Mutating a helical minibinder against a bacterial DUF1801 protein

The target was a bacterial DUF1801 domain-containing protein: MTVHPGDLSVEAYLAAVPEQRRPALERLRELVHQHLPDHVEDMTYKMPSYSANGQVEVAFASQKQYISVYFLLPSVMQQHHDRLQGHNYGKCCLRFSHPDRIDWPLLADLLVTTRSAEDRSCS

The starting binder had 63 residues: HNQELKDTFNEQDVRDEIMAGFLKGMSDKGIIKALRKYAKENNYTEKAFKKMVKLFKKMKKEQ

Computed backbone of the complex, before any changes:
């Protein structure tokens, strides 16, 4: 089955990623849905993106060299500073060079932090 | 002349910082200011910072 570019969805995006990464990215999508059930899933800047009140808060992408996961609320990555040590990370991005190196407990905790921060700051 | 500042950066690291700025809806000036802070915090030279700004401008054209 061929998915046309005009029919792009997160599912179509995941079908097109390298096979080695696909199970991990499918799991990541499920983890985001589990923790952020009220966020809107869309293809912002050609990657799976998750918005609350029209503002993207989480996104992820299969890049040439690694999987990138963006946590765009500034406090989210900062609250987990000690656990980020040893990972490849930036201010708002966590990068994994191989699916087997994905730190699933850390990603889950970052998603929980994202959900809680929104509830506290803007209700 | 004894400071060890970096002239080169990992392009993907800087692209991810810039992309985060795009996703947050930051202005051009805001992204450039964030890149200057990033360069200072990570001990990059002014030359490297200027290359980061050139990369930002290139990425804007790609959008």
């Amino acid at each position: 089955m061929t998915v046309h570019p005009g029919d792009l969805s997160v599912e179509a995006y995941l079908a097109a990623v390298p096979e080695q990464r696909r199970p991990a990215l499918e799991r990541l999508r499920e983890l985001v849905h589990q923790h952020l059930p009220d966020h809107v899933e869309d293809m912002t800047y050609k990657m799976p993106s998750y918005s609350a009140n029209g503002q993207v808060e989480v996104a992820f992408a299969s890049q040439k060299q690694y999987i990138s996961v963006y946590f765009l609320l500034p406090s989210v990555m900062q609250q987990h500073h000690d656990r980020l040590q040893g990972h490849n990370y930036g201010k708002c991005c966590l990068r994994f060079s191989h699916p087997d190196r994905i730190d699933w407990p850390l990603l889950a905790d970052l998603l929980v932090t994202t959900r809680s921060a929104e509830d506290r700051s803007c209700s | 002349h004894n400071q060890e500042l970096k002239d080169t950066f990992n392009e993907q690291d800087v692209r991810d910082e810039i992309m985060a700025g795009f996703l947050k809806g930051m202005s051009d000036k805001g992204i450039i200011k964030a890149l200057r802070k990033y360069a200072k915090e990570n001990n990059y030279t002014e030359k490297a910072f200027k290359k980061m700004v050139k990369l930002f401008k290139k990425m804007k054209k790609e959008q």

The site combined the target's strand residues V56, A59, S68, Y70, C93 and R95 with loop residues including Y45, M47, Y66, L72 and K91. The binder's first helix lay across it. At one end, binder Q12, D13, D16 and E17 met a largely polar patch, and at the other, binder M19, F22, L23 and K24 rested on aromatic and aliphatic side chains. All structures and binding effects described here were computed, and none was measured. Each variant was made from, and compared with, the best design up to that point, called the working design.

1. M19W with A20G reduced predicted binding. Binder M19 had rested against target Y45, M47 and Y70, and tryptophan kept the last two but lost Y45. Binder A20 had grazed target Y70, L72 and C92, whereas glycine brushed only L72. Either the rigid indole or glycine's poor helix propensity could have been responsible.

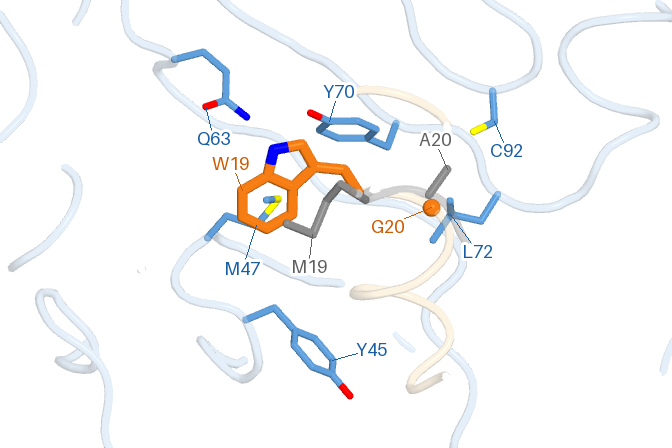
M19W and A20G near target Y45, M47, Y70 and L72, with old side chains gray, new ones orange and target residues blue throughout the close-ups. Only one of the repeated predictions is pictured each time, with dashes for its possible hydrogen bonds; the discussion ignores those that don't recur across predictions.

2. D16L sharply reduced predicted binding, leaving no reliable model of the complex. The binder's aspartate had formed a hydrogen bond to target Y70 and a salt bridge to R95 while lying against C93. Leucine could supply neither bond, which suggested that filling the space was not enough.

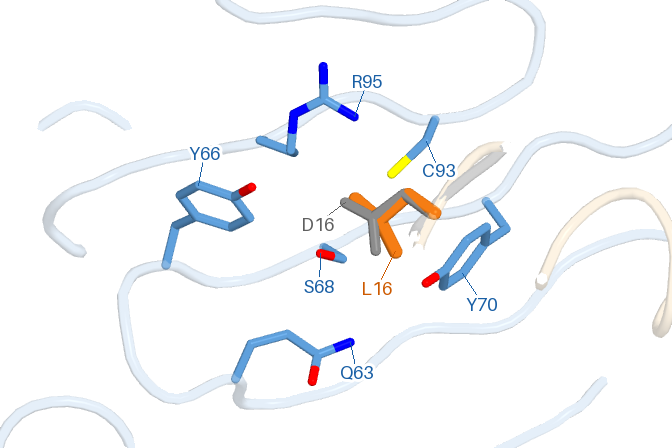
D16L laid onto the earlier pose, near target Y70, C93 and R95.

3. With A20M and L23K, predicted binding fell steeply and the binder's placement became uncertain. Binder L23 had nestled among target Y45, V56, A59, Y70 and L72, an unwelcoming setting for a charge. Methionine may also have been too large for the space around binder A20.

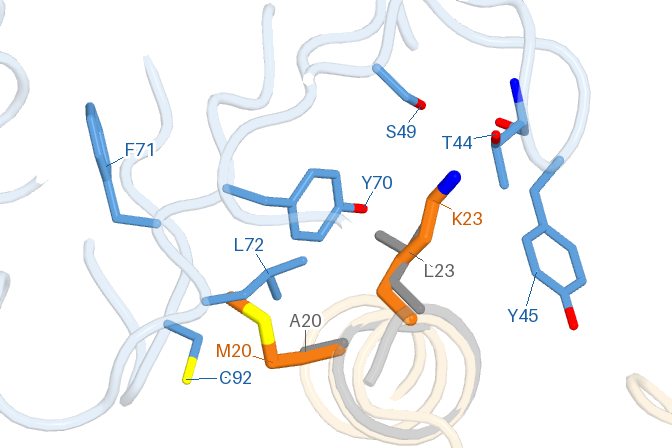
L23K and A20M laid onto the earlier pose, near target Y45, Y70, L72 and C92.

4. L23M with T45S improved predicted binding. Binder M23 touched the same five target residues as leucine had, and binder position 45 made no lasting contact before or after. The unbranched methionine may have fitted the hydrophobic patch more comfortably, but the contacts did not explain the gain. Both mutations entered the working design.

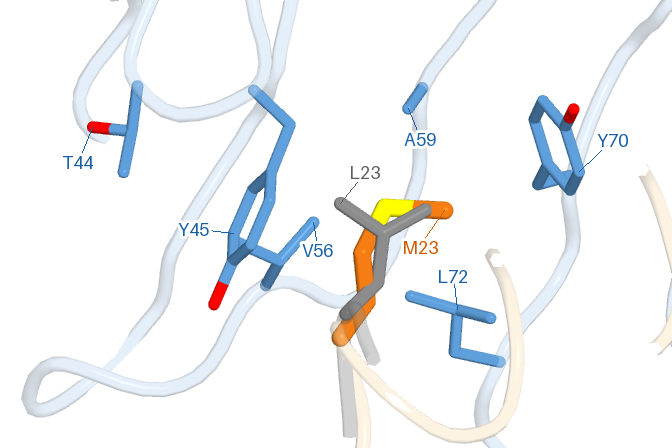
L23M among target Y45, V56, A59, Y70 and L72.

5. D13W and D16M together greatly reduced predicted binding, and no dependable pose emerged. In the working design, both binder aspartates formed salt bridges with target R95. D13 also hydrogen-bonded to target Y66, and D16 to Y66, S68 and Y70. The two nonpolar replacements probably dismantled much of this network.

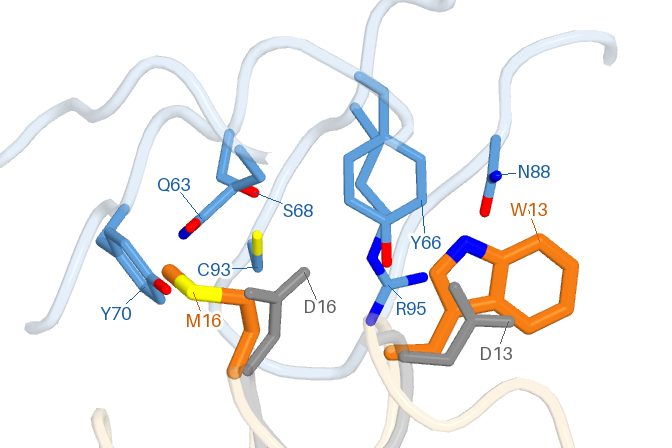
D13W and D16M laid onto the earlier pose, near target Y66, S68, Y70 and R95.

6. Q12Y with M19Y also brought a large drop in predicted binding, with no clear docking position. Binder Q12 had lain against target Q63 and Y66, with a backbone hydrogen bond to the latter, while M19 touched target Y45, M47 and Y70. A stiff ring may have been hard to accommodate at either place.

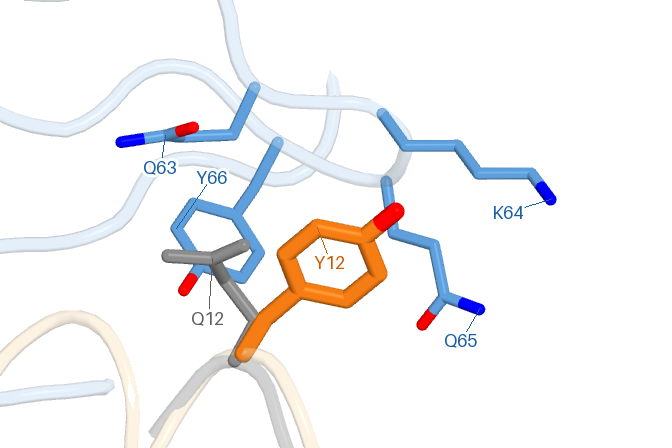
Q12Y beside target Q63, Q65 and Y66.

7. For D16K with E17K, predicted binding was heavily reduced and the pose was unresolved. Binder D16 had paired with target R95, and E17 had skimmed G90, K91 and R95. Reversing both charges would have set two lysines against a positive patch, making repulsion a likely cause.

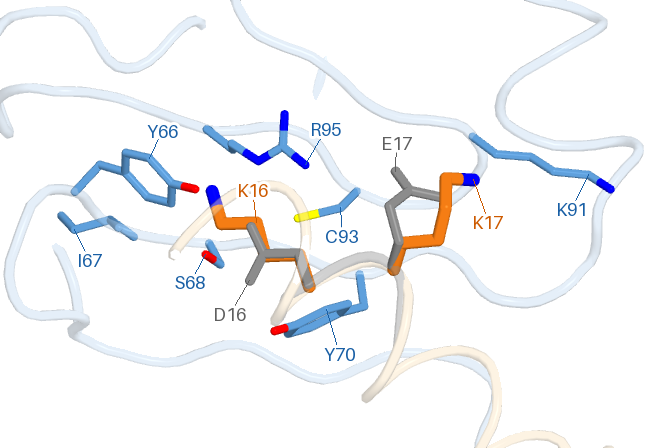
D16K and E17K laid onto the earlier pose, near target Y70, K91 and R95.

8. E17V with K24P reduced predicted binding severely, giving no trustworthy complex. The old contacts were modest, with binder E17 brushing the target around K91 and binder K24 leaning on target L72. The trouble may have lain in the helix, since valine is a poor helix former and proline lacks the backbone NH that helical hydrogen bonding needs.

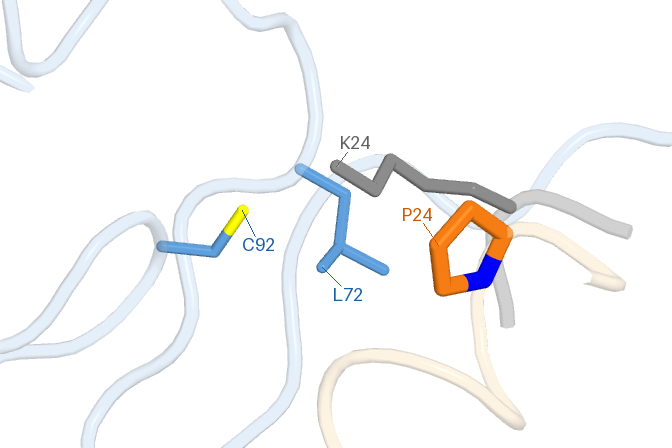
K24P beside target L72 and C92.

9. Predicted binding dropped a long way with M19G and M23I, and the binder could not be placed with assurance. Between them, the two methionines had covered target Y45, M47, V56, A59, Y70 and L72. Glycine removed one side chain and isoleucine branched the other close to the backbone, so both could have spoiled the fit.

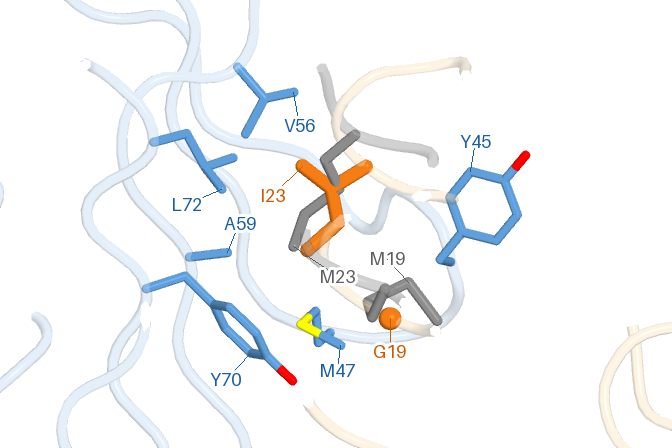
M19G and M23I near target Y45, M47, V56, Y70 and L72.

10. Q12M with Q63V, both on the binder, greatly reduced predicted binding and left the pose in doubt. Binder Q12 had sat against the target's Q63 and Y66, while the binder's own terminal Q63 only grazed target Y45. Methionine could in principle have kept the backbone hydrogen bond to Y66, so the size of the loss had no obvious explanation.

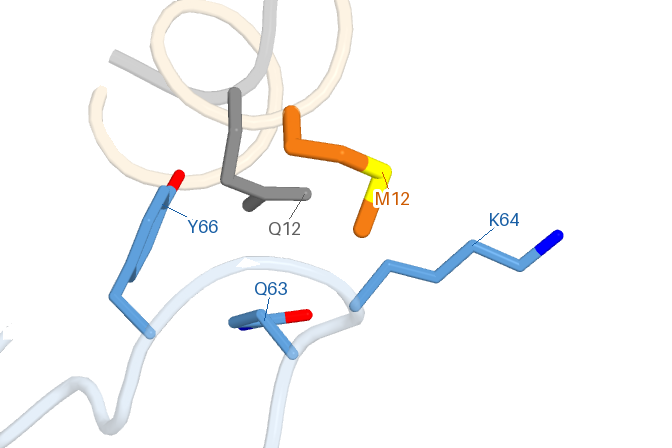
Q12M beside target Q63, K64 and Y66.

11. Combining D16E with M23F left predicted binding much reduced, without a credible pose. Glutamate kept the charge of binder D16 but lengthened its reach toward target Y66, S68, Y70 and R95. Phenylalanine put a rigid ring where binder M23 had fitted among target Y45, V56 and L72. This variant alone could not separate their effects.

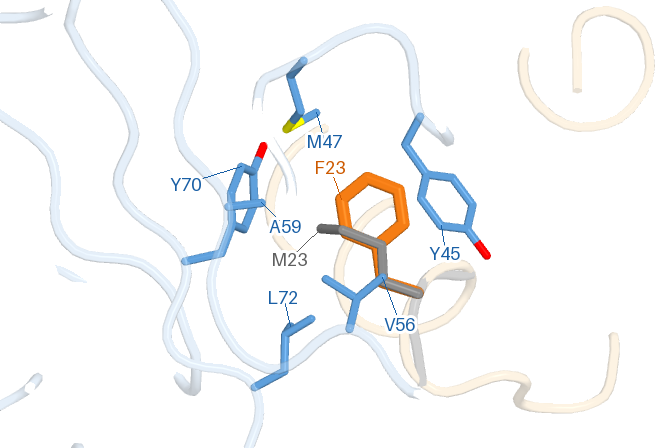
M23F laid onto the earlier pose, among target Y45, V56, Y70 and L72.

12. A20S with K24M improved predicted binding. Binder S20 kept alanine's light contacts with target L72 and C92 and also brushed Y70, while binder M24 rested on L72 just as lysine had. Serine may have filled its small space better, or methionine may have suited the neighboring leucine, but the contacts hardly changed. Both were carried forward.

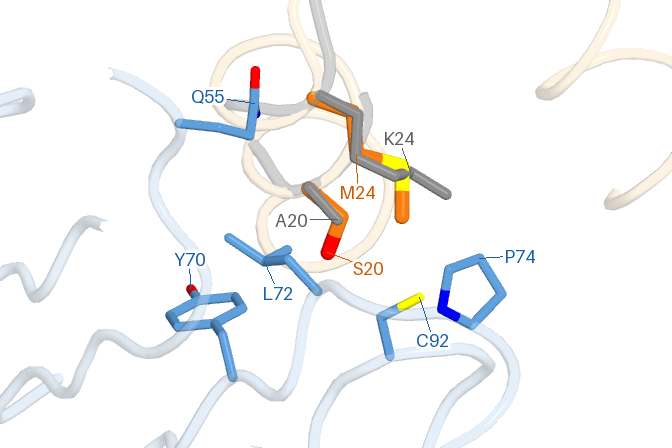
A20S and K24M near target Y70, L72, P74 and C92.

13. D16E on its own reduced predicted binding drastically, and no convincing complex remained. Binder D16 had hydrogen-bonded to target Y66, S68 and Y70 and formed a salt bridge with R95. Glutamate differed by just one methylene, so this site apparently needed the carboxylate at a precise distance from the helix. This mutation could by itself have accounted for the loss in variant 11.

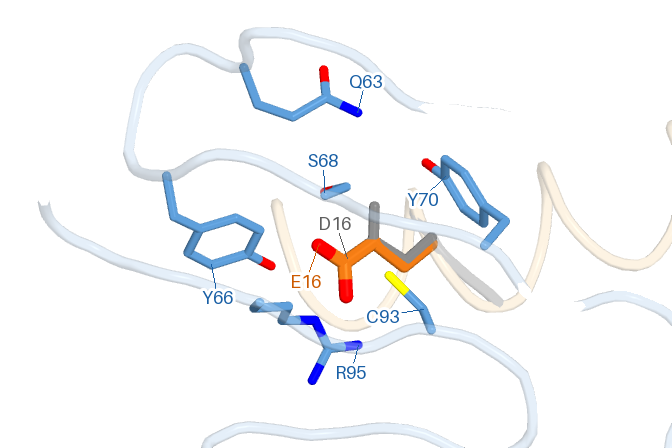
D16E laid onto the earlier pose, near target Y66, S68, Y70 and R95.

14. D16S with M24H caused a steep fall in predicted binding and an indeterminate pose. Serine was short and polar, but could neither match the three hydrogen-bond partners of binder D16 nor balance the charge of target R95. That seemed the likelier cause, although histidine also replaced the methionine resting on target L72.

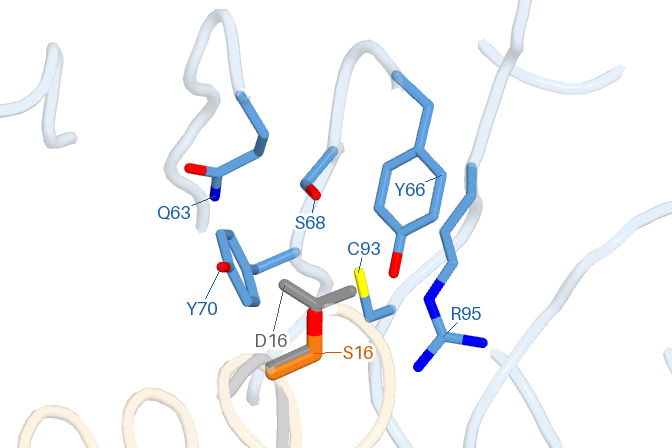
D16S laid onto the earlier pose, near target Y66, S68, Y70 and R95.

15. D13Y improved predicted binding. Binder position 13 gave up its salt bridge and backbone hydrogen bond to target R95 and its side-chain hydrogen bond to Y66, but kept the backbone bond to Y66. The tyrosine lay against target Y66, N88 and R95 and hydrogen-bonded to N88, and binder D16 gained packing against Y66. A broad ring with a polar tip seemed worth more here than the negative charge. Y13 joined the working design.

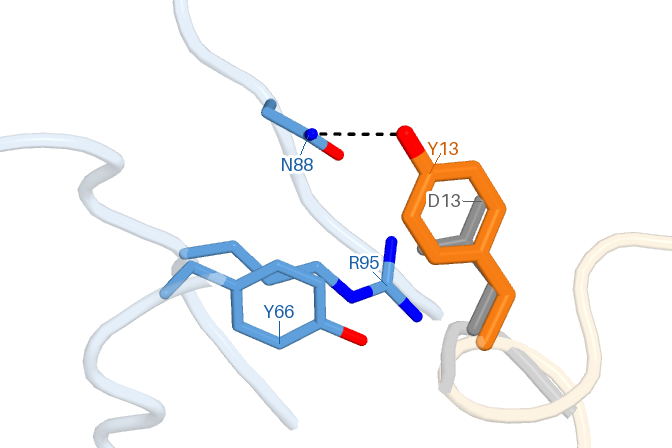
D13Y among target Y66, N88 and R95.

16. With D16P and E17L, predicted binding was greatly reduced. Binder D16 lost its polar network, and position 17 lost a salt bridge to target R95 and a hydrogen bond to the K91 backbone. The binder took a different pose, with P16 against target T44 and Y45 and L17 just reaching K46. Losing both acids and putting proline in the helix probably undid the original arrangement.

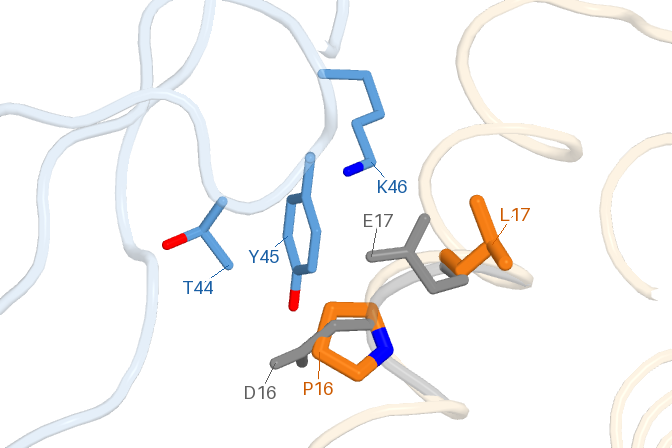
D16P and E17L near target T44, Y45 and K46, with the old binder laid onto the new pose.

17. E17D with M24K left predicted binding essentially unchanged. The shorter binder D17 only skimmed target K91 and R95, losing glutamate's bonds to both, while the restored K24 still lay on target L72. Unless the effects cancelled, neither those bonds nor methionine at 24 mattered much. The working design kept E17 and M24.

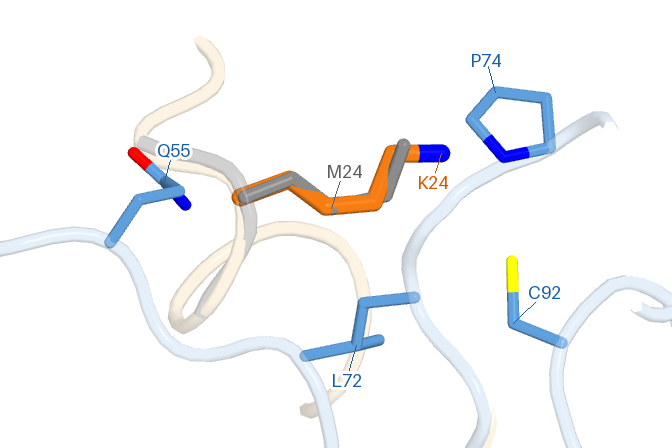
M24K near target Q55, L72 and P74.

18. Y13H with D16G reduced predicted binding by a wide margin, and the complex could not be reliably modelled. Histidine offered a smaller ring where binder Y13 had spanned target Y66, N88 and R95. Glycine removed the carboxylate linking target Y66, S68, Y70 and R95, which was probably enough, given the single mutations at binder position 16.

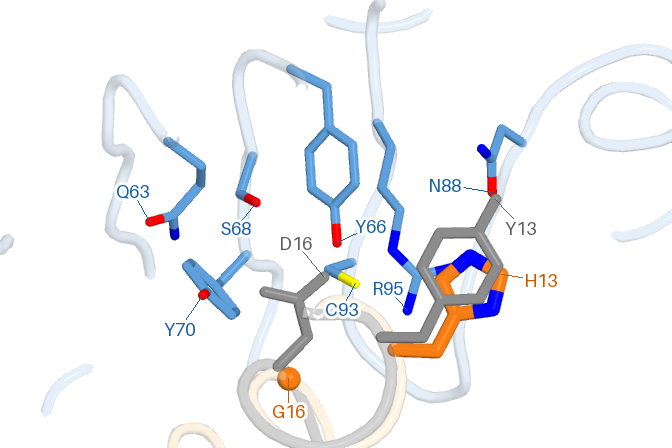
Y13H and D16G laid onto the earlier pose, near target Y66, Y70, N88 and R95.

The best design overall was variant 15, carrying D13Y, A20S, L23M, K24M and T45S: HNQELKDTFNEQYVRDEIMSGFMMGMSDKGIIKALRKYAKENNYSEKAFKKMVKLFKKMKKEQ

Its predicted binding was greatly improved over the start, and its interface was modelled with confidence. Beyond the main helix contacts, binder N10 hydrogen-bonded to target Q65, and binder E62 made a backbone hydrogen bond with target K46.

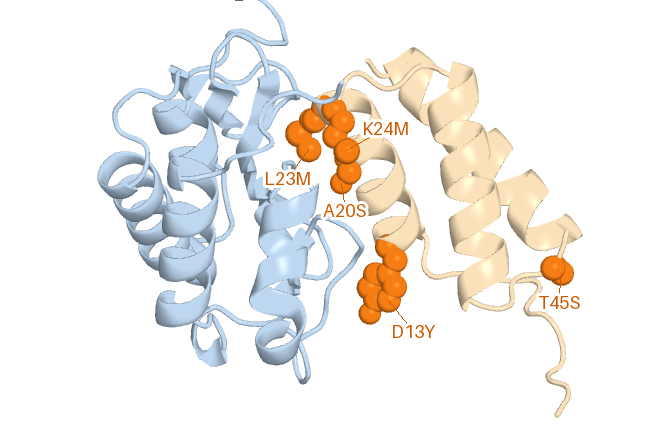
The final complex, with the target pale blue, the binder pale orange and the side chains that differ from the start as orange spheres.

Above all, the predictions favored a helix presenting aspartate at binder position 16 to target Y66, S68, Y70 and R95. Every variant that replaced it fared far worse, even with glutamate. One turn away, they favored tyrosine at 13, covering target Y66 and R95 and reaching N88.

On the hydrophobic patch around target Y45, M47, V56, A59, Y70 and L72, the preferred binder side chains were flexible methionines at 19 and 23, with leucine also workable at 23. The better designs kept glutamine at binder position 12, a small residue at 20 and an acid at 17, while either methionine or lysine served at 24. The evidence on what else to avoid came from paired mutations and was less certain: it pointed away from proline or glycine in the binding helix, aromatic rings at 19, a charge at 23, and positive residues facing target K91 and R95.